# Mutating a minibinder against Terminal repeat-encoded protein

The binder covered a surface of Terminal repeat-encoded protein made largely of strands, with adjoining loops and helical segments. Aromatic and aliphatic side chains lay there among acidic residues and lysines.

Target sequence: MIYKISKHNYYSRFEYSSYLPDEGFAYIDYVDVILIGVDNPRKRKVITLKADEFNPSDFKVGHKYNIIKILWFEKWEWLQP

Starting minibinder, 82 residues: QERRPIYLNKFRVRRGGRTYRYRVHLFIRQEDGAATAPYRVHIRRAVDDEAEVLAAAEAGTVATEEEALARTLRLIRQVVAQ

All structures and binding outcomes here were predicted by computation, and none was measured.

The binder's first strand paired with the backbone of target Glu74 and Trp76. Its second and third strands faced target Leu49, Glu53, Asp58 and Phe59, while its helix lay over target Phe73 and Lys75. Each mutant was made from the parent, meaning the best binder up to that point.

## Mutant 1: Glu2Trp and Ala51Ser

Binder Glu2, in the first strand, made a backbone hydrogen bond to target Gln80, and loop residue Ala51 paired with the backbone of target Tyr16. The mutations presumably made the binder inferior to the parent at binding the target. No reliable pose emerged, so contacts could not explain the decline. The starting design remained the parent.

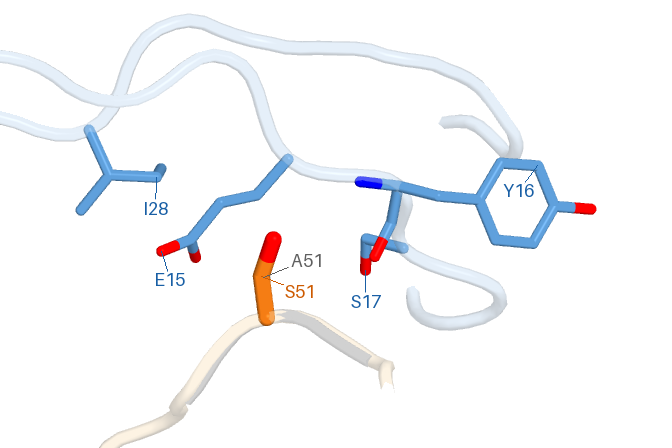
Ala51Ser laid onto the parent's pose, with the old side chain gray, the new one orange, and target Glu15, Tyr16, Ser17 and Ile28 blue. The close-ups each come from a single predicted structure, whose polar contacts are dashed; some don't hold up in repeat predictions, and the text doesn't count them.

## Mutant 2: Leu69Gln and Leu73Thr

Both leucines sat in the binder's helix, against target Phe73. Carrying these mutations, the binder was expected to attach far less firmly, and they were dropped. Its placement was uncertain, but polar side chains may have spoiled the hydrophobic cover over that ring or the packing of the helix itself.

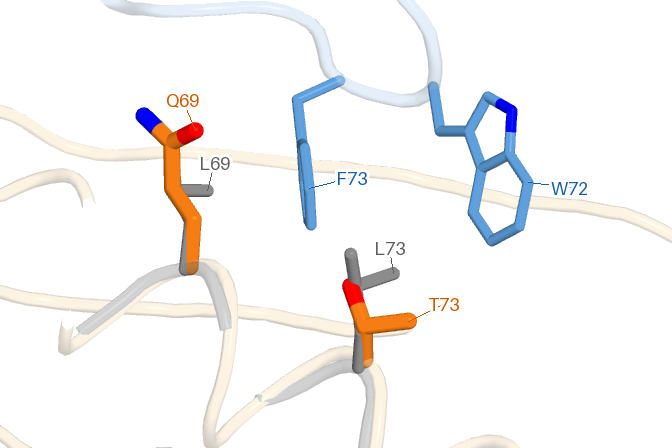
Leu69Gln and Leu73Thr with target Trp72 and Phe73.

## Mutant 3: Asn9Phe and Val47Ile

Binder Asn9, in the first strand, touched target Phe73 and hydrogen-bonded to the backbone of target Trp72. Val47, in the binder's third strand, had no lasting contact. In our computational screen, the pair was predicted to strengthen binding greatly, and this mutant became the parent.

Phe9 gave up the hydrogen bond and rested against target Phe73, while Ile47 still had no steady partner. Binder Glu2 and Arg3 reached target Trp78, and Arg3 left both its salt bridge with target Glu77 and the like charge of target Lys75. Ring-on-ring packing was a plausible source of the gain, although neither mutation was tested alone.

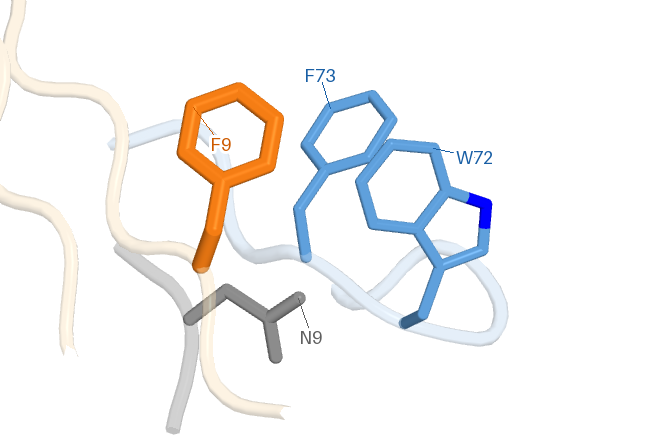
Asn9Phe with target Trp72 and Phe73.

## Mutant 4: Arg4Ile and Leu8Asn

In the binder's first strand, Arg4 formed a salt bridge with target Asp58 and touched target Ser57 and Trp78. Leu8 lay against target Ile47 and Trp76. With these mutations in place, the target was engaged far worse in the model, and the parent stayed.

The pose moved. Ile4 lacked the salt bridge, and Asn8 traded hydrophobic packing for an extra hydrogen bond to target Glu74. Backbone bonds survived at both positions, suggesting that the lost side-chain interactions mattered.

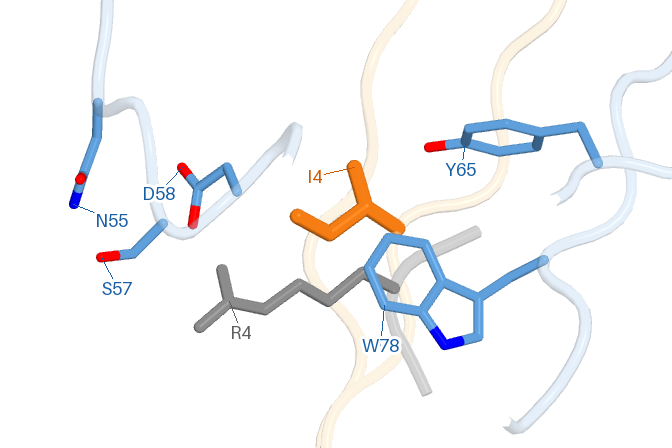
Arg4Ile with target Ser57, Asp58, Tyr65 and Trp78.

## Mutant 5: Phe9Tyr and His42Arg

Binder Phe9 touched target Phe73, and His42, in the third strand, touched target Glu53. The predicted effect on affinity was strongly detrimental, so neither mutation was kept.

Tyr9 reached target Trp72 as well as Phe73, and Arg42 formed a salt bridge with target Glu53. These gains did not explain the result, though binder Glu2 and Arg3 lost their hold on target Trp78.

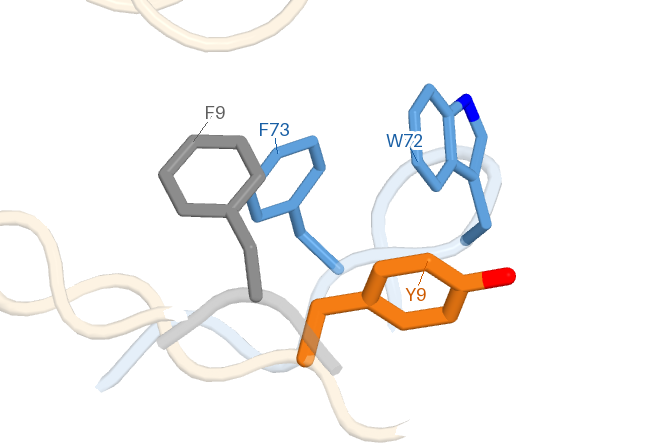
Phe9Tyr beside target Trp72 and Phe73.

## Mutant 6: Gln1His and Glu65Trp

The binder's terminal Gln1 touched target Gln80, and Glu65, in its helix, formed a salt bridge with target Lys75. Our model suggested that the mutations severely hindered recognition of the target, and they were discarded. No dependable complex was obtained. Replacing the lysine's charge partner with a bulky neutral ring was one possible cause.

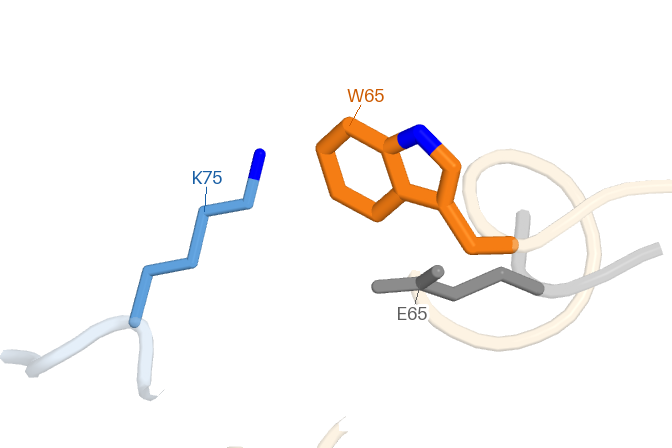
Glu65Trp with target Lys75.

## Mutant 7: Phe9Met and Glu50Met

Binder Phe9 lay on target Phe73, while loop residue Glu50 only grazed target Ser18. The methionines were predicted to make the binder far inferior to the parent, which was retained.

Met9 touched target Trp72 and Phe73, and Met50 stayed marginal. Binder Arg23 gained a salt bridge with target Glu53, but binder Glu2 and Arg3 lost contacts with target Trp78. A flexible chain may have matched Phe73 less well than a flat ring.

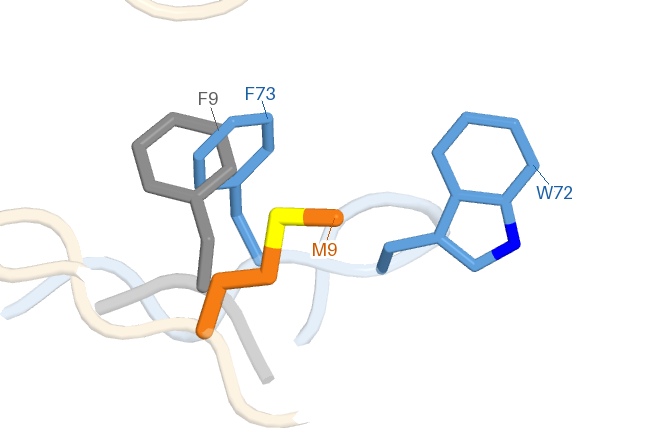
Phe9Met with target Trp72 and Phe73.

## Mutant 8: Ile6Ala and His25Val

Binder Ile6, in the first strand, nestled among target Phe59, Tyr65 and Trp76. His25, in the second, touched target Leu49 and hydrogen-bonded to target Glu53. With both mutations, the binder was expected to attach much less firmly, and the parent stood.

The mutant could not be placed with confidence. Alanine probably underfilled the aromatic cluster, and valine could not supply histidine's hydrogen bond.

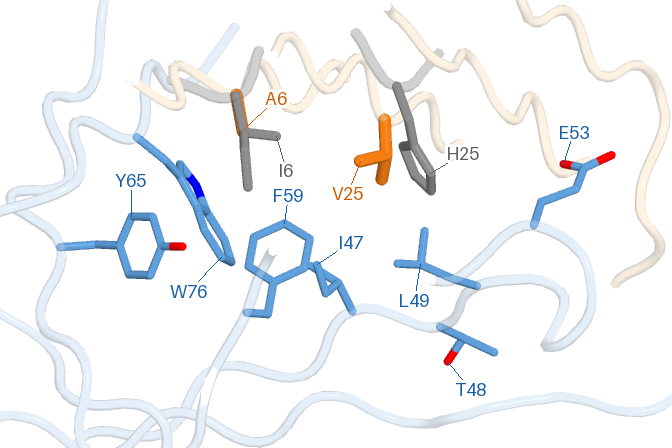
Ile6Ala and His25Val with target Leu49, Glu53, Phe59, Tyr65 and Trp76.

## Mutant 9: Leu8Ile and Phe9Arg

Binder Leu8 contacted target Ile47 and Trp76, and its neighbor Phe9 contacted target Phe73. The screen predicted much weaker binding, and the pair was set aside.

Ile8 kept leucine's partners, and Arg9 lay along target Trp72 and Phe73. Binder Arg3 moved off target Trp78 and near the like charge of target Lys75. That repulsion or the missing ring may have contributed, though isoleucine's different branching could not be excluded.

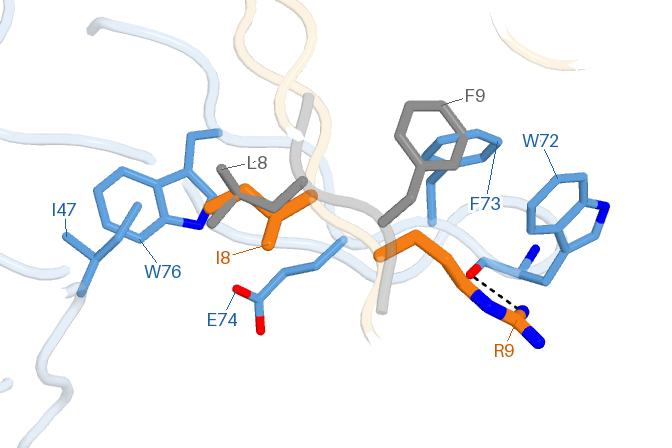
Leu8Ile and Phe9Arg with target Ile47, Trp72, Phe73, Glu74 and Trp76.

## Mutant 10: Ile6Asn and Glu50Asp

Binder Ile6 sat against target Phe59, Tyr65 and Trp76, whereas Glu50 hardly reached target Ser18. With these mutations, modelled engagement of the target was far worse than the parent's, and neither was carried forward. There was no trustworthy pose to inspect. Asparagine is close to isoleucine in size, but its amide was probably costly to bury among aromatic rings.

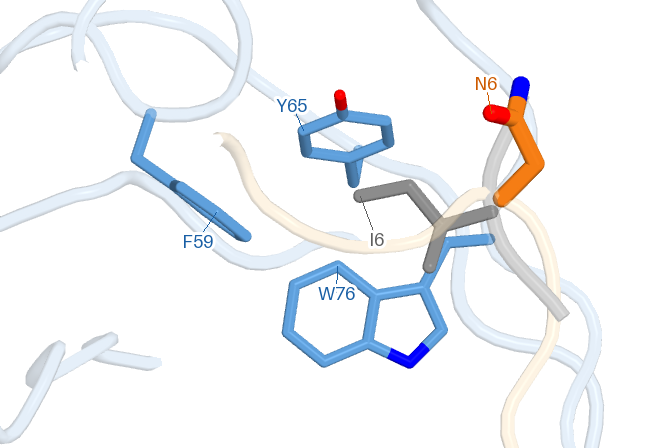
Ile6Asn laid onto the parent's pose, with target Phe59, Tyr65 and Trp76.

## Mutant 11: Arg4Asn and Arg45Tyr

Binder Arg4 paired with the charge of target Asp58 and leaned on target Ser57 and Trp78. Arg45, in the third strand, hydrogen-bonded to target Tyr19. The expected effect on affinity was highly detrimental, leaving the parent in place.

The binding mode was unresolved. Asparagine lacks arginine's reach and charge, which may have mattered at position 4, but either mutation could have been responsible.

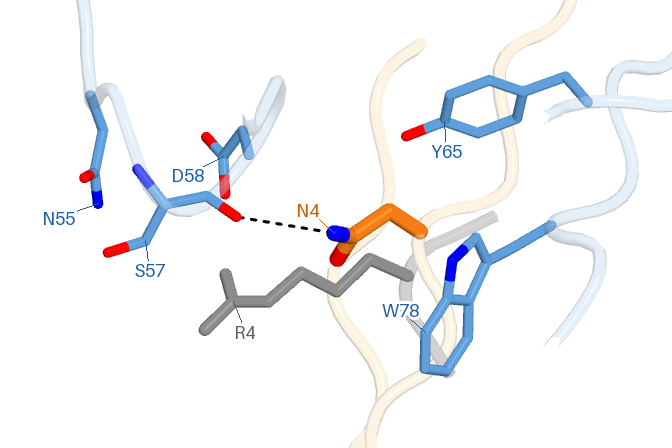
Arg4Asn with target Ser57, Asp58, Tyr65 and Trp78.

## Mutant 12: Pro5Thr and Phe27His

Binder Pro5, in the first strand, brushed target Trp76 and Trp78. Phe27, in the second, rested on target Phe59. Our model suggested that the pair enhanced recognition of the target, and this mutant became the parent.

Thr5 contacted target Lys75, and His27 touched target Asp58 as well as Phe59. Binder Arg4 gained a backbone-to-backbone hydrogen bond with target Trp78, while binder Glu2 and Arg3 loosened from it. Removing proline may have let the strands pair further, and histidine may have suited the acidic neighbor. Their contributions were not separated.

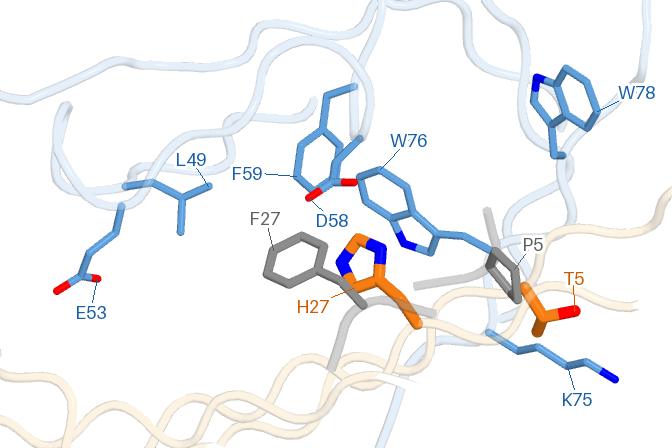
Pro5Thr and Phe27His with target Asp58, Phe59, Lys75, Trp76 and Trp78.

## Mutant 13: Ile6His and Glu65Tyr

In the new parent, Ile6 still met target Phe59, Tyr65 and Trp76, and Glu65 still bridged to target Lys75. By prediction, the mutations made a far inferior binder, and they were dropped. No convincing pose was found. Histidine was probably too polar or poorly shaped for the cluster, and tyrosine could not preserve the salt bridge.

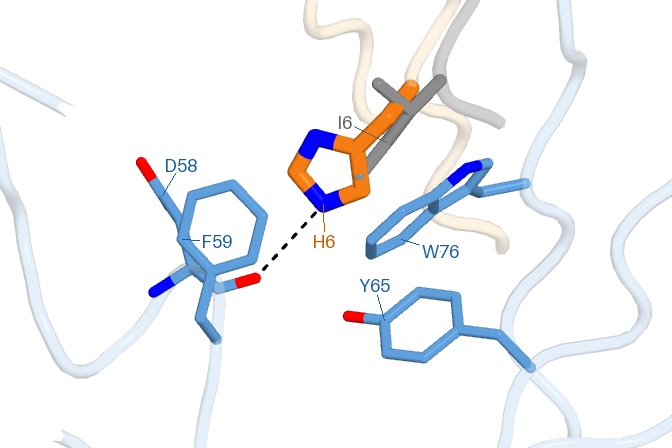
Ile6His with target Asp58, Phe59, Tyr65 and Trp76.

## Mutant 14: Phe9Lys and Glu65Asp

Binder Phe9 covered target Phe73, and Glu65 paired with target Lys75. Carrying these mutations, the binder was computed to attach far less firmly, so the parent was kept.

Lys9 touched target Trp72 and Phe73 and hydrogen-bonded to the Trp72 backbone, as the original asparagine had. Asp65 scarcely reached target Lys75, and binder Ile6 lost target Tyr65. The shorter acid and the missing ring were both plausible costs.

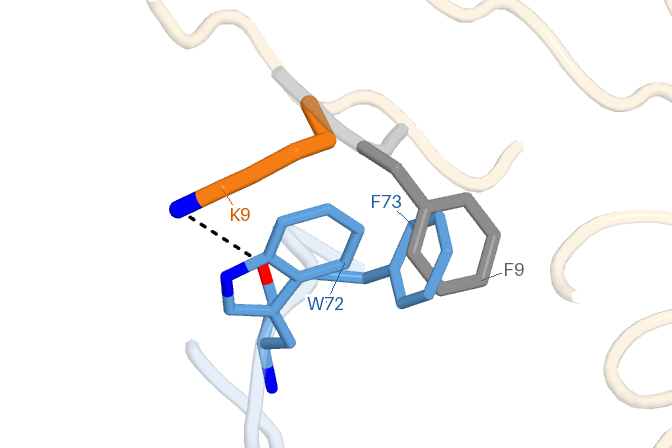
Phe9Lys with target Trp72 and Phe73.

## Mutant 15: Glu2Ser and Val53Ile

Binder Glu2 skimmed target Trp78 and Gln80, and Val53, in the fourth strand, lightly touched target Ser17, Tyr19 and Lys50. In the screen, these mutations were predicted to weaken binding sharply, and they were discarded. The mutant had no reliable placement, and the parent's faint contacts did not explain so large a loss.

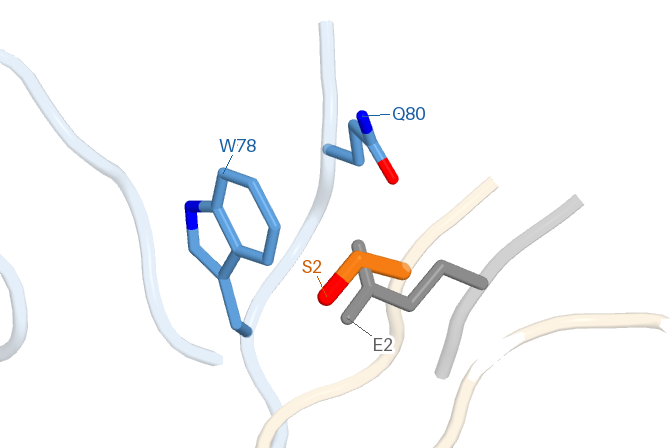
Glu2Ser with target Trp78 and Gln80.

## Mutant 16: Arg44Asp and Val53Ile

Binder Arg44, in the third strand, lay on target Leu49 and formed a salt bridge with target Glu53. Val53 made only glancing contacts. With both mutations in place, the target was predicted to be engaged far worse, and the parent remained.

Asp44 bridged to target Lys50 instead, and Ile53 met target Ser17. Binder Ile6 lost target Tyr65, and binder Leu8 lost target Trp76. The new charge pair apparently did not compensate for the old interactions.

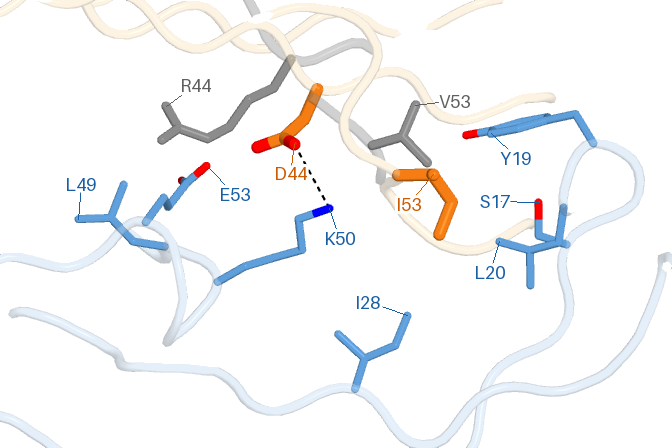
Arg44Asp and Val53Ile with target Ser17, Tyr19, Leu49, Lys50 and Glu53.

## Mutant 17: Arg4Ile and Leu8Glu

Binder Arg4 now lay against target Trp78 and paired with its backbone, while Leu8 contacted target Ile47 and Trp76. The computed effect on affinity was severely detrimental, and neither mutation was retained.

The pose was too uncertain to read. Glutamate would have put a charge on a hydrophobic patch near target Glu74, a likely penalty, although Arg4Ile may have shared the blame.

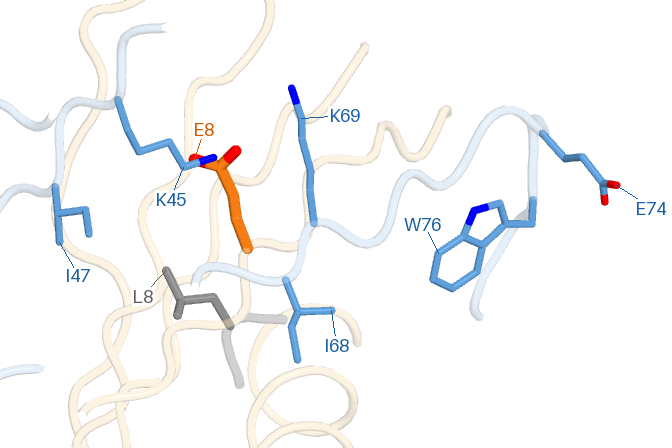
Leu8Glu with target Lys45, Ile47, Ile68, Glu74 and Trp76.

## Mutant 18: Phe9Met and Val53Thr

Binder Phe9 rested on target Phe73, and Val53 grazed target Ser17, Tyr19 and Lys50. Our model suggested that the pair greatly hindered recognition, and the parent was unchanged.

Met9 again touched target Trp72 and Phe73, Thr53 met target Tyr19, and binder Ile6 lost target Tyr65. Methionine had now fared poorly with different partner mutations, which supported a preference for phenylalanine without proving it.

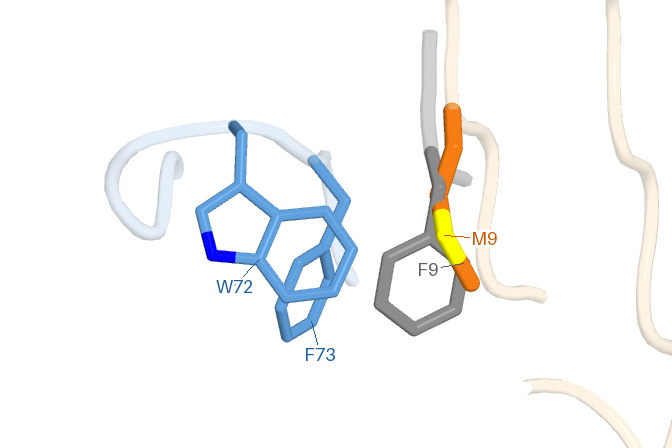
Phe9Met beside target Trp72 and Phe73.

## The design with Pro5Thr, Asn9Phe, Phe27His and Val47Ile

Mutant 12 was the best overall. It was predicted to bind far better than the starting design, with a confidently modelled interface in which binder Ile47 now touched target Tyr19.

Final sequence: QERRTIYLFKFRVRRGGRTYRYRVHLHIRQEDGAATAPYRVHIRRAIDDEAEVLAAAEAGTVATEEEALARTLRLIRQVVAQ

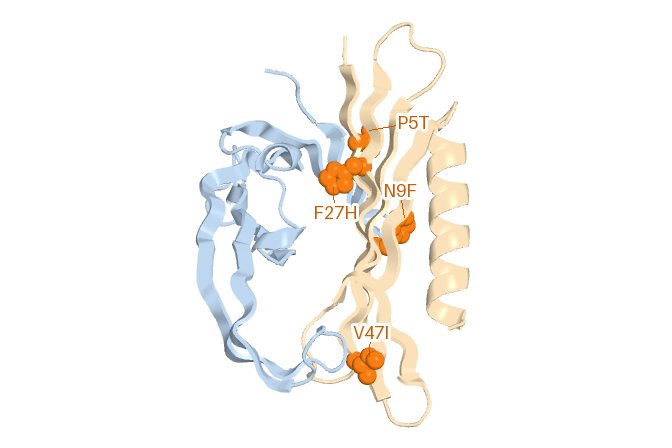
The whole final complex, with the target pale blue, the binder pale orange and the side chains that differ from the start as orange spheres.

## What the predictions favored

The predictions favored a binder strand paired with the backbone of target Glu74, Trp76 and Trp78 and carrying hydrophobic side chains. These were isoleucine at position 6 for target Phe59, Tyr65 and Trp76, leucine at 8 for target Ile47 and Trp76, and phenylalanine at 9 for target Phe73. Strand-compatible threonine at 5 and histidine at 27 were favored together. Around this core, the best design kept long charged side chains, pairing binder Arg40, Arg44 and Glu65 with target Asp58, Glu53 and Lys75, respectively.

Because mutations came in pairs, each positional preference remained an inference. The predictions argued against small or polar residues at binder position 6, polar or charged ones at 8, and tyrosine, methionine or basic residues at 9, even though these added packing against target Trp72. They also disfavored replacing binder Arg4 with isoleucine or asparagine, reversing the charge at 44, and shortening the acid at 65 or exchanging it for an aromatic ring.